Target, an IS200/IS605 family transposase from Bacillota: MILGFEKNEYATYYIEYRLVFCTRRSRKIFKFASIRKDFKEALVEICNKHNFQLISADTKDYTADLRIKCNCDYSPKQLHQIIRKESTKILAEKHPEIITSKSIWTKNFFVTTNYTINCDDIIADYIESQKRIS

Starting binder, a 90-residue minibinder: GDDDDDDLEDAIFYLNAFRAYNKKLIKAAAENGKNIEVDPTSTKEKDEDGDIEFIFSAKITNSTKTAEEEIEKLDKAIEEMEKEIKDVFQ

In silico complex, binder last:
């Protein structure tokens, strides 16, 4: 068994988040294979830059569902803000047709560290709440 | 607002990404023996939170001008769009 625990000057840690977020206006950008590929590559680049470990990335139409292992210096809010901002900027350079003057993602997100429960219904409720009409 | 975002800085970054992409289109077309005009516009709209958002779009047509001429024209159009964005966010 590989433990996967990390160590720095002040902590020994294993911090893995499940992070779910949605495109604004439920734009179905992930119907396009080129965008799915470039988004996953962007996530690898972002995670390498910040010393995160990308465990998995699932994309569906207008949702991203990520598992990311982080260090203890980053809050879940900070992690989300980094990924939200940097993934939008990387995708903007390759896919300007989906980019405006703002992020492609809504401002809020779903996050958990709890892997002992089935979150499918809670995640589905979160995703539904992101469908804003007005 | 969220204090983590610089709306003006981000908007300019995304506009420049839009500019760079459209320059690549002009250059790629020319490498294939075709000159194109890329005529960009921005539309100011309100997002779902009532905040101002600029939607970037471009009309692409065949051109009799060189790639260098069309890139210069694109750059001037993007500069006008940048001025509009700065006026909103100053």
């Amino acid at each position: 068994m590989i433990l996967g625990f990390e160590k720095n000057e002040y902590a020994t840690y294993y911090i893995e988040y499940r992070l779910v977020f949605c495109t604004r206006r439920s734009r179905k950008i992930f119907k396009f294979a080129s965008i799915r590929k470039d988004f996953k590559e962007a996530l690898v680049e972002i995670c390498n830059k910040h010393n995160f470990q990308l465990i998995s990335a699932d994309t569906k139409d207008y949702t991203a569902d990520l598992r990311i292992k982080c260090n203890c210096d980053y809050s879940p809010k900070q992690l989300h803000q980094i990924i939200r901002k940097e993934s939008t900027k990387i995708l903007a350079e390759k896919h300007p047709e989906i980019i405006t003057s703002k992020s492609i993602w809504t401002k809020n997100f779903f996050v958990t560290t709890n892997y002992t429960i089935n979150c499918d219904d809670i995640i589905a409720d979160y995703i539904e709440s992101q469908k804003r009409i007005s | 607002g969220d204090d983590d975002d610089d709306d003006l800085e981000d908007a300019i970054f995304y506009l420049n990404a839009f500019r760079a992409y459209n320059k690549k289109l002009i250059k790629a077309a020319a490498e294939n023996g075709k000159n194109i005009e890329v005529d960009p516009t921005s539309t100011k709209e309100k997002d779902e939170d009532g905040d101002i958002e600029f939607i970037f779009s471009a009309k692409i047509t065949n051109s009799t001008k060189t790639a260098e001429e069309e890139i210069e024209k694109l750059d001037k159009a993007i500069e006008e769009m940048e001025k509009e964005i700065k006026d909103v966010f100053q």

The site on the target combines a helical surface, running from Q81 to E97, with loops carrying R24, R25, I99 to S103, T106 and K107. It is rich in positive charge. The binder faces it with its first helix, two strands and nearby loops. All structures and binding effects described here are computed predictions, not laboratory observations. Each candidate is compared with the parent sequence, the best design up to that point.

## Candidate 1: position 53

Changing E to K at position 53, in the binder's second strand, makes predicted affinity fall sharply. E53 forms salt bridges with target R24 and R25, hydrogen-bonds to T100 and lies against K102. The candidate cannot be placed reliably, plausibly because lysine brings positive charge into an already positive patch.

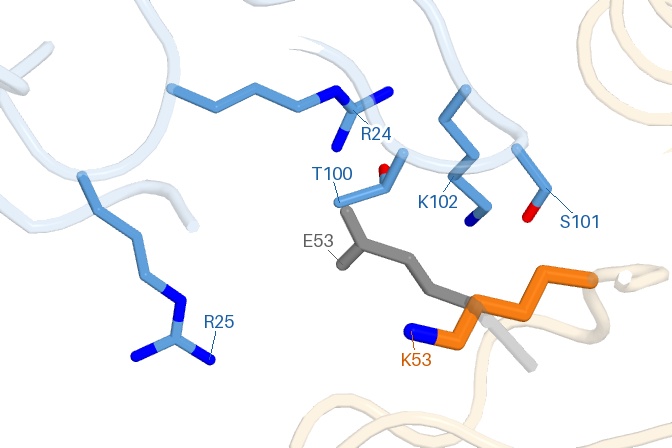
E to K at position 53 near target R24, R25, T100 and K102, with the old side chain gray, the new one orange and target residues blue. Here and below, any dashes link polar atoms that lie close in one sampled model; the text counts only contacts that most of the models share.

## Candidate 2: position 54

With F to D at position 54, the predicted effect is strongly negative. F54 rests against target S101 and pairs with it through backbone hydrogen bonds. Aspartate retains those backbone groups, yet no dependable binding arrangement emerges, suggesting that the ring supports the pairing or the binder's fold.

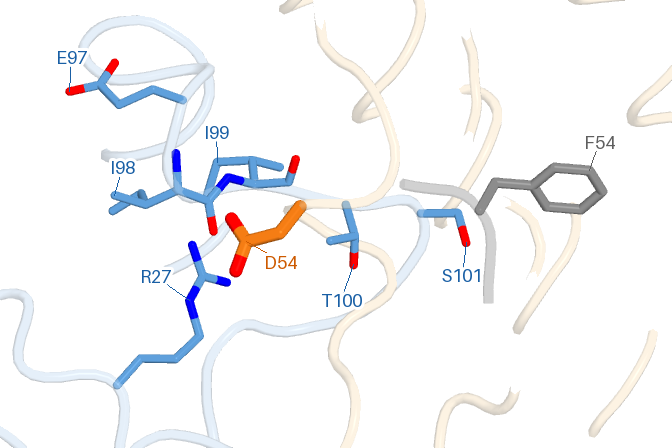
F to D at position 54, overlaid on the parent's pose near target I99, T100 and S101.

## Candidate 3: position 13

The modelled interaction gets much weaker with F to E at position 13, in the first helix. F13 lies across target K89 and E93. Glutamate removes that nonpolar surface and may repel E93, which could explain why the binder's placement becomes uncertain.

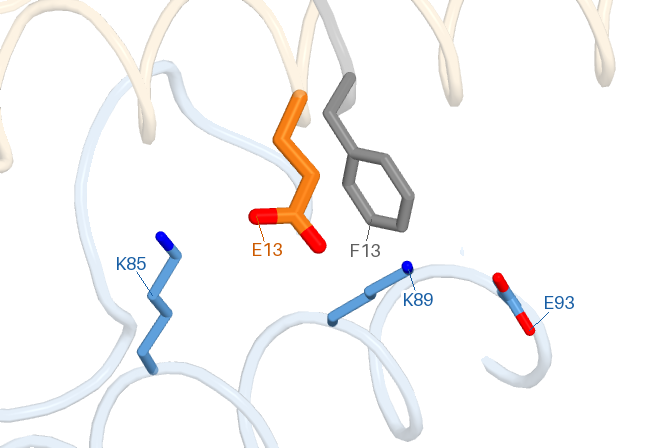
F to E at position 13 beside target K85, K89 and E93.

## Candidate 4: position 53

Editing E to Q at position 53 brings a large fall in predicted affinity and leaves the pose unresolved. Glutamine has a similar shape and can hydrogen-bond, but cannot form salt bridges with target R24 and R25. Negative charge itself therefore appears to matter here.

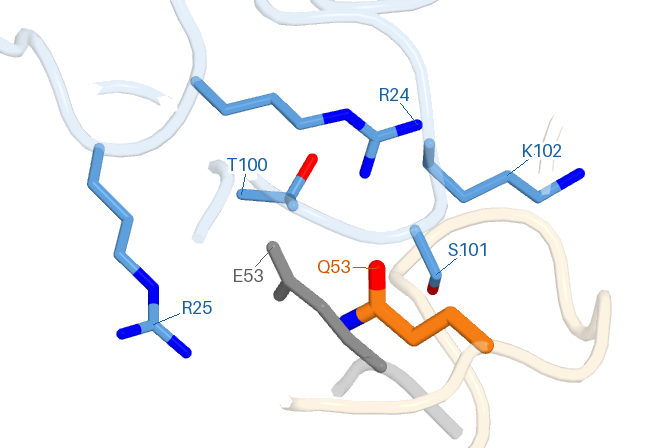
E to Q at position 53 near target R24, R25, T100 and K102.

## Candidate 5: position 11

For A to Y at position 11, the predicted effect is negative. The small A11 side chain sits on the first helix against target S101. A tyrosine ring may crowd this close approach, although the modelled complex is too uncertain to show it.

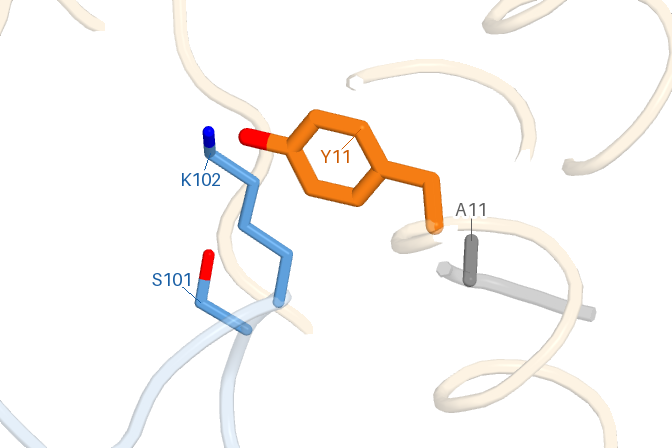
A to Y at position 11 beside target S101 and K102.

## Candidate 6: positions 21 and 48

Combining Y to R at position 21 with E to A at position 48 weakens the modelled interaction. In the parent sequence, helical Y21 touches target P96, while E48, in the loop between the strands, forms salt bridges with R24 and R25. No trustworthy pose results, and either edit could be responsible.

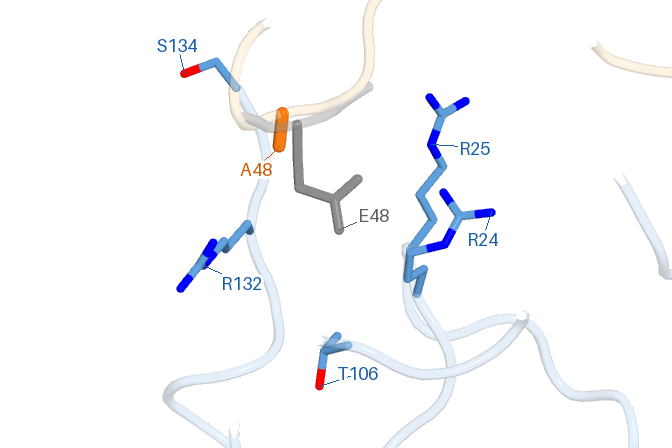
E to A at position 48, overlaid on the parent's pose near target R24, R25 and R132.

## Candidate 7: positions 14 and 53

Predicted affinity falls with Y to F at position 14 and E to M at position 53, and the binding arrangement is unclear. Binder Y14 nestles among target T88, K89, A92 and I99 to K102; phenylalanine retains its ring without the hydroxyl. Losing the charge at 53 could account for the fall, so the hydroxyl's value remains unknown.

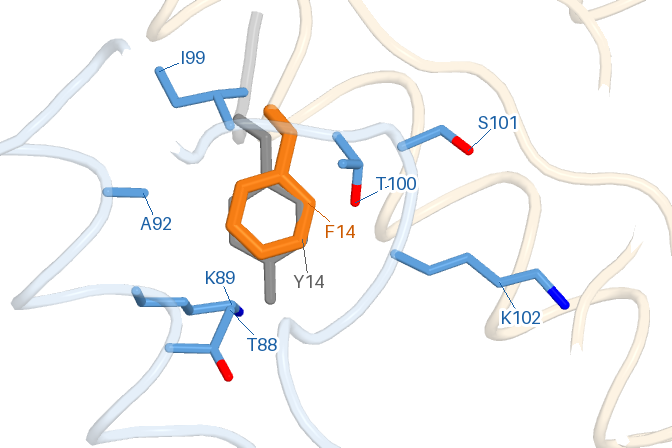
Y to F at position 14 among target T88, K89, A92 and I99 to K102.

## Candidate 8: position 48

On its own, E to M at position 48 has a negative predicted effect. Methionine cannot reproduce glutamate's salt bridges to target R24 and R25. With no reliable structure for the candidate, it is unclear whether that loss or the added nonpolar side chain is to blame.

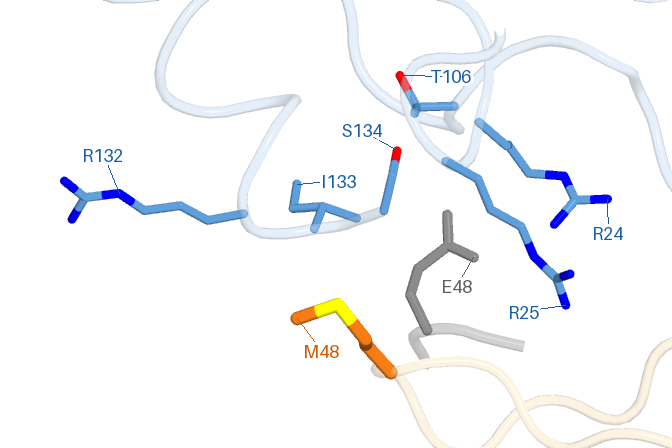
E to M at position 48 near target R24, R25 and R132.

## Candidate 9: positions 21 and 47

Together, Y to M at position 21 and D to E at position 47 weaken the modelled interaction greatly. The first removes the ring against target P96. The second lengthens a first-strand side chain that forms a salt bridge with target K102. The pose becomes uncertain, and the two effects cannot be separated.

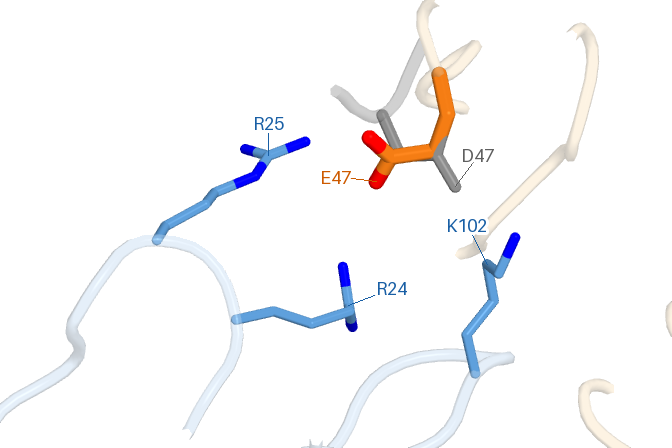
D to E at position 47, overlaid on the parent's pose near target R24, R25 and K102.

## Candidate 10: position 48

Predicted affinity is essentially unchanged by E to K at position 48. Lysine gives up the salt bridges to target R24 and R25 and only grazes R132 and S134. Other contacts shift, with binder D7 replacing D51 as a partner of target K107, which may compensate. Negative charge at 48 thus seems dispensable, though the contacts do not explain why methionine fares worse. The starting design remains the parent sequence.

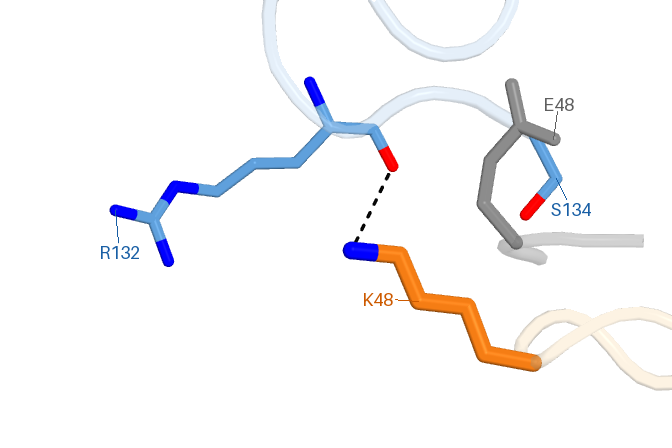
E to K at position 48 near target R132 and S134, with the parent overlaid on the new pose.

## Candidate 11: position 10

The edit D to T at position 10 raises predicted affinity. This helical residue trades a salt bridge with target K85 for a hydrogen bond and close packing against the same lysine. Meanwhile, binder D6 gains salt bridges with target R84 and K102, so part of the benefit may be indirect. This candidate becomes the parent sequence.

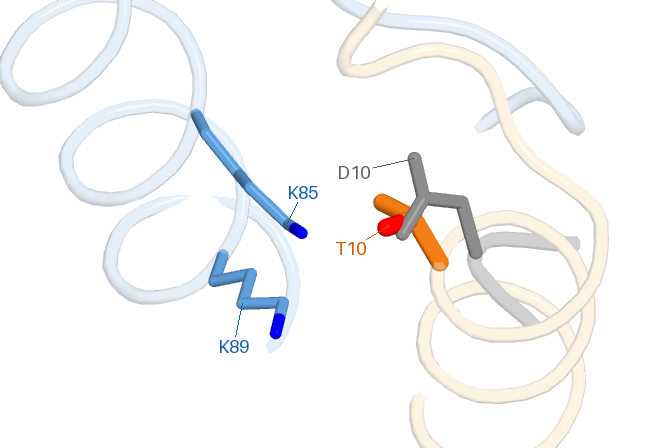
D to T at position 10 beside target K85 and K89.

## Candidate 12: positions 6 and 55

With D to T at position 6 and I to T at position 55, predicted affinity falls steeply. The loop residue at 6 loses its salt bridges to target R84 and K102 and its hydrogen bond to the S103 backbone. On the second strand, T55 only brushes target T100, which isoleucine covers more fully. Binder T10 and A11 also lose their contacts. Either edit may drive the decline.

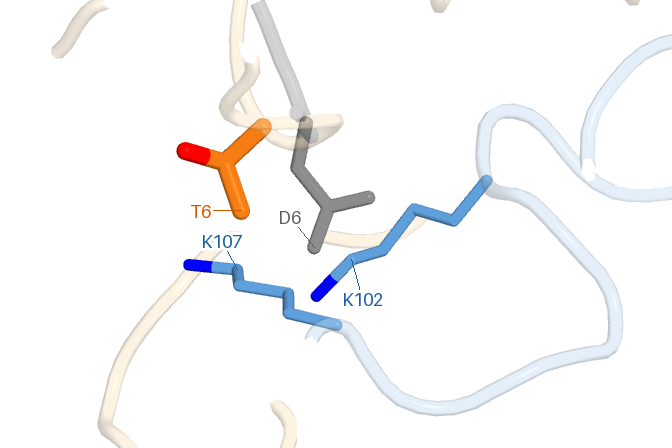
D to T at position 6 near target K102 and K107, with the parent overlaid on the new pose.

## Candidate 13: positions 3, 13, 21 and 52

This candidate combines D to R at position 3, F to D at position 13, Y to L at position 21 and I to W at position 52. The predicted effect is strongly negative, with no settled pose. The edits remove a salt bridge to target K77, take rings away from K89, E93 and P96, and add bulk near K102. The acid at 13 echoes candidate 3, but no edit is isolated.

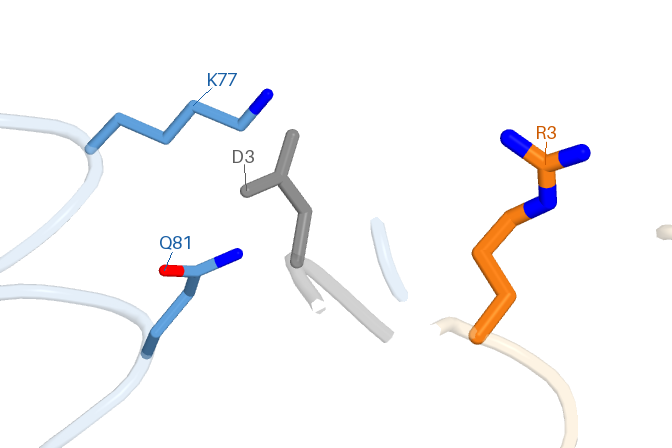
D to R at position 3, overlaid on the parent's pose near target K77 and Q81.

## Candidate 14: positions 18 and 46

The modelled interaction gets stronger with F to Y at position 18 and K to R at position 46. Where helical F18 rests against target I99, tyrosine only skims I99 and P96. Either side chain at 46, in the first strand, makes marginal contact with target R25. Binder E48 gains packing against R24, but these small shifts do not clearly explain the improvement. Both edits enter the parent sequence.

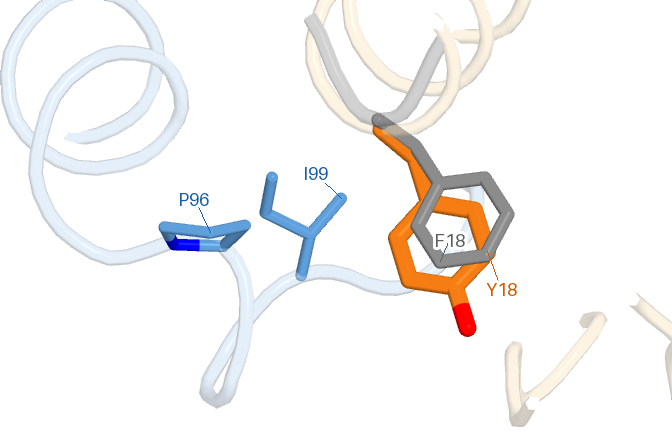
F to Y at position 18 beside target P96 and I99.

## Candidate 15: positions 13, 17, 22 and 51

Here the edits are F to Y at position 13, A to T at position 17, N to Y at position 22 and D to E at position 51. Predicted affinity rises. Along the helix, Y13 keeps contact with target K89 but not E93, T17 still meets A92 and E93, and Y22 reaches P96, whereas asparagine has no steady partner. Position 51 loses its salt bridges to target K102 and K107, while binder D49 gains one with K107. Broader helix packing may help, though the credit cannot be divided. All these edits carry forward.

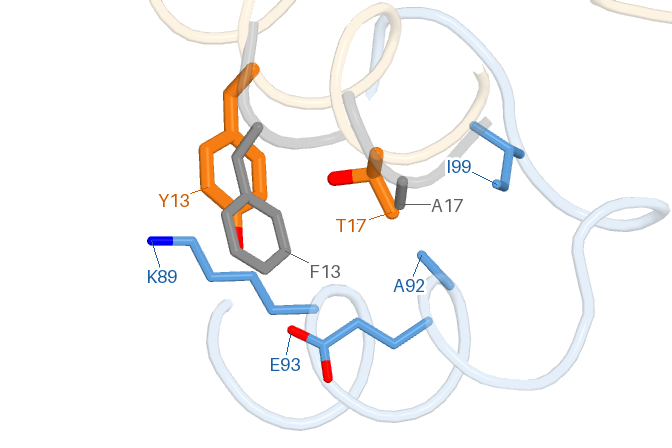
A to T at position 17 and F to Y at position 13 near target K89, A92, E93 and I99.

## Candidate 16: position 21

For Y to G at position 21, the predicted effect is positive. Contact with target P96 at this position almost disappears, but binder Y14 and T17 gain packing against I99. With Y22 already meeting P96, removing the ring may let the helix settle closer. The earlier replacements at 21 came with other edits and without Y22, so they do not test this idea. Glycine joins the parent sequence.

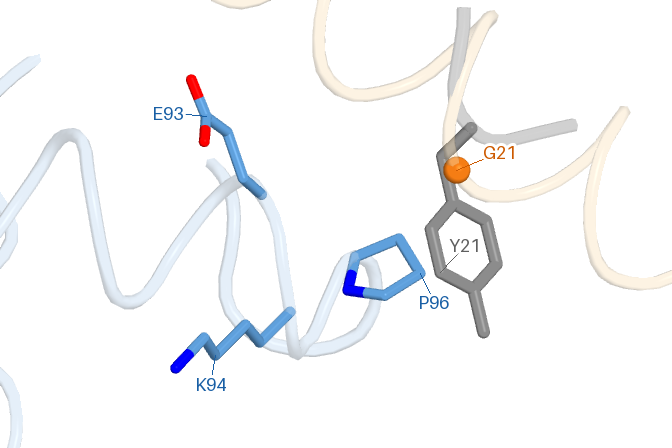
Y to G at position 21 near target E93, K94 and P96.

## Candidate 17: position 56

Changing F to T at position 56 makes the modelled interaction far weaker. From the second strand, F56 covers target I99, T100 and S101. Threonine is smaller and more polar, and probably leaves this surface poorly filled; the candidate has no dependable pose.

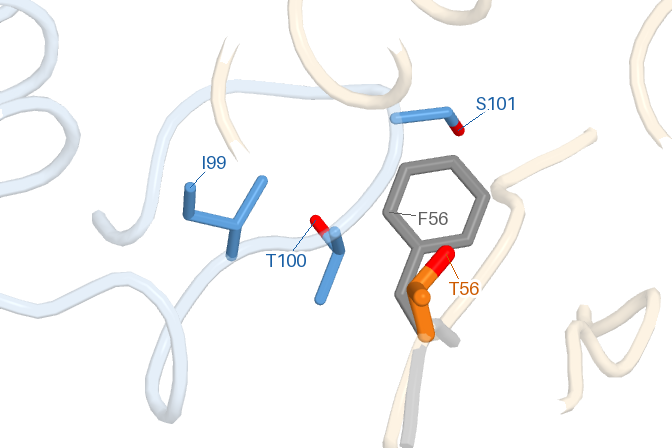
F to T at position 56, overlaid on the parent's pose near target I99, T100 and S101.

## The resulting design

Candidate 16 is the best overall, with a confidently modelled interface and much higher predicted affinity than the start. It carries T10, Y13, T17, Y18, G21, Y22, R46 and E51.

Final sequence: GDDDDDDLETAIYYLNTYRAGYKKLIKAAAENGKNIEVDPTSTKERDEDGEIEFIFSAKITNSTKTAEEEIEKLDKAIEEMEKEIKDVFQ

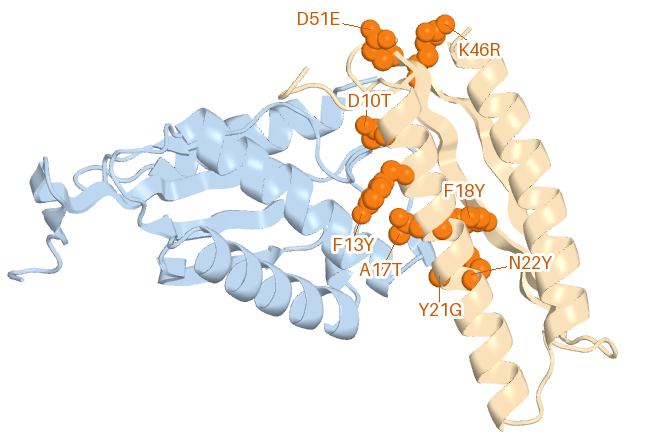
The final complex, with the target pale blue, the binder pale orange and side chains that differ from the start shown as orange spheres.

The predictions favor a binder that grips the target's I99 to K102 loop with both a strand and a helix. On the strand, they favor aromatic F54 and F56, backbone pairing with target S101, and a negative charge at 53 facing R25. On the helix, they favor rings at 13, 14, 18 and 22 along target K89, A92, I99 and P96, a small residue at 11, threonine at 10, and glycine at 21 when Y22 is present.

Around this core, acidic binder residues at 5, 6, 45, 47, 48 and 49 meet target R24, R25, R84, K102 and K107, although not every salt bridge appears necessary. The predictions argue against neutralizing or reversing the charge at 53, replacing the rings at 13, 54 or 56 with acidic or small polar side chains, adding bulk at 11, or placing methionine at 48.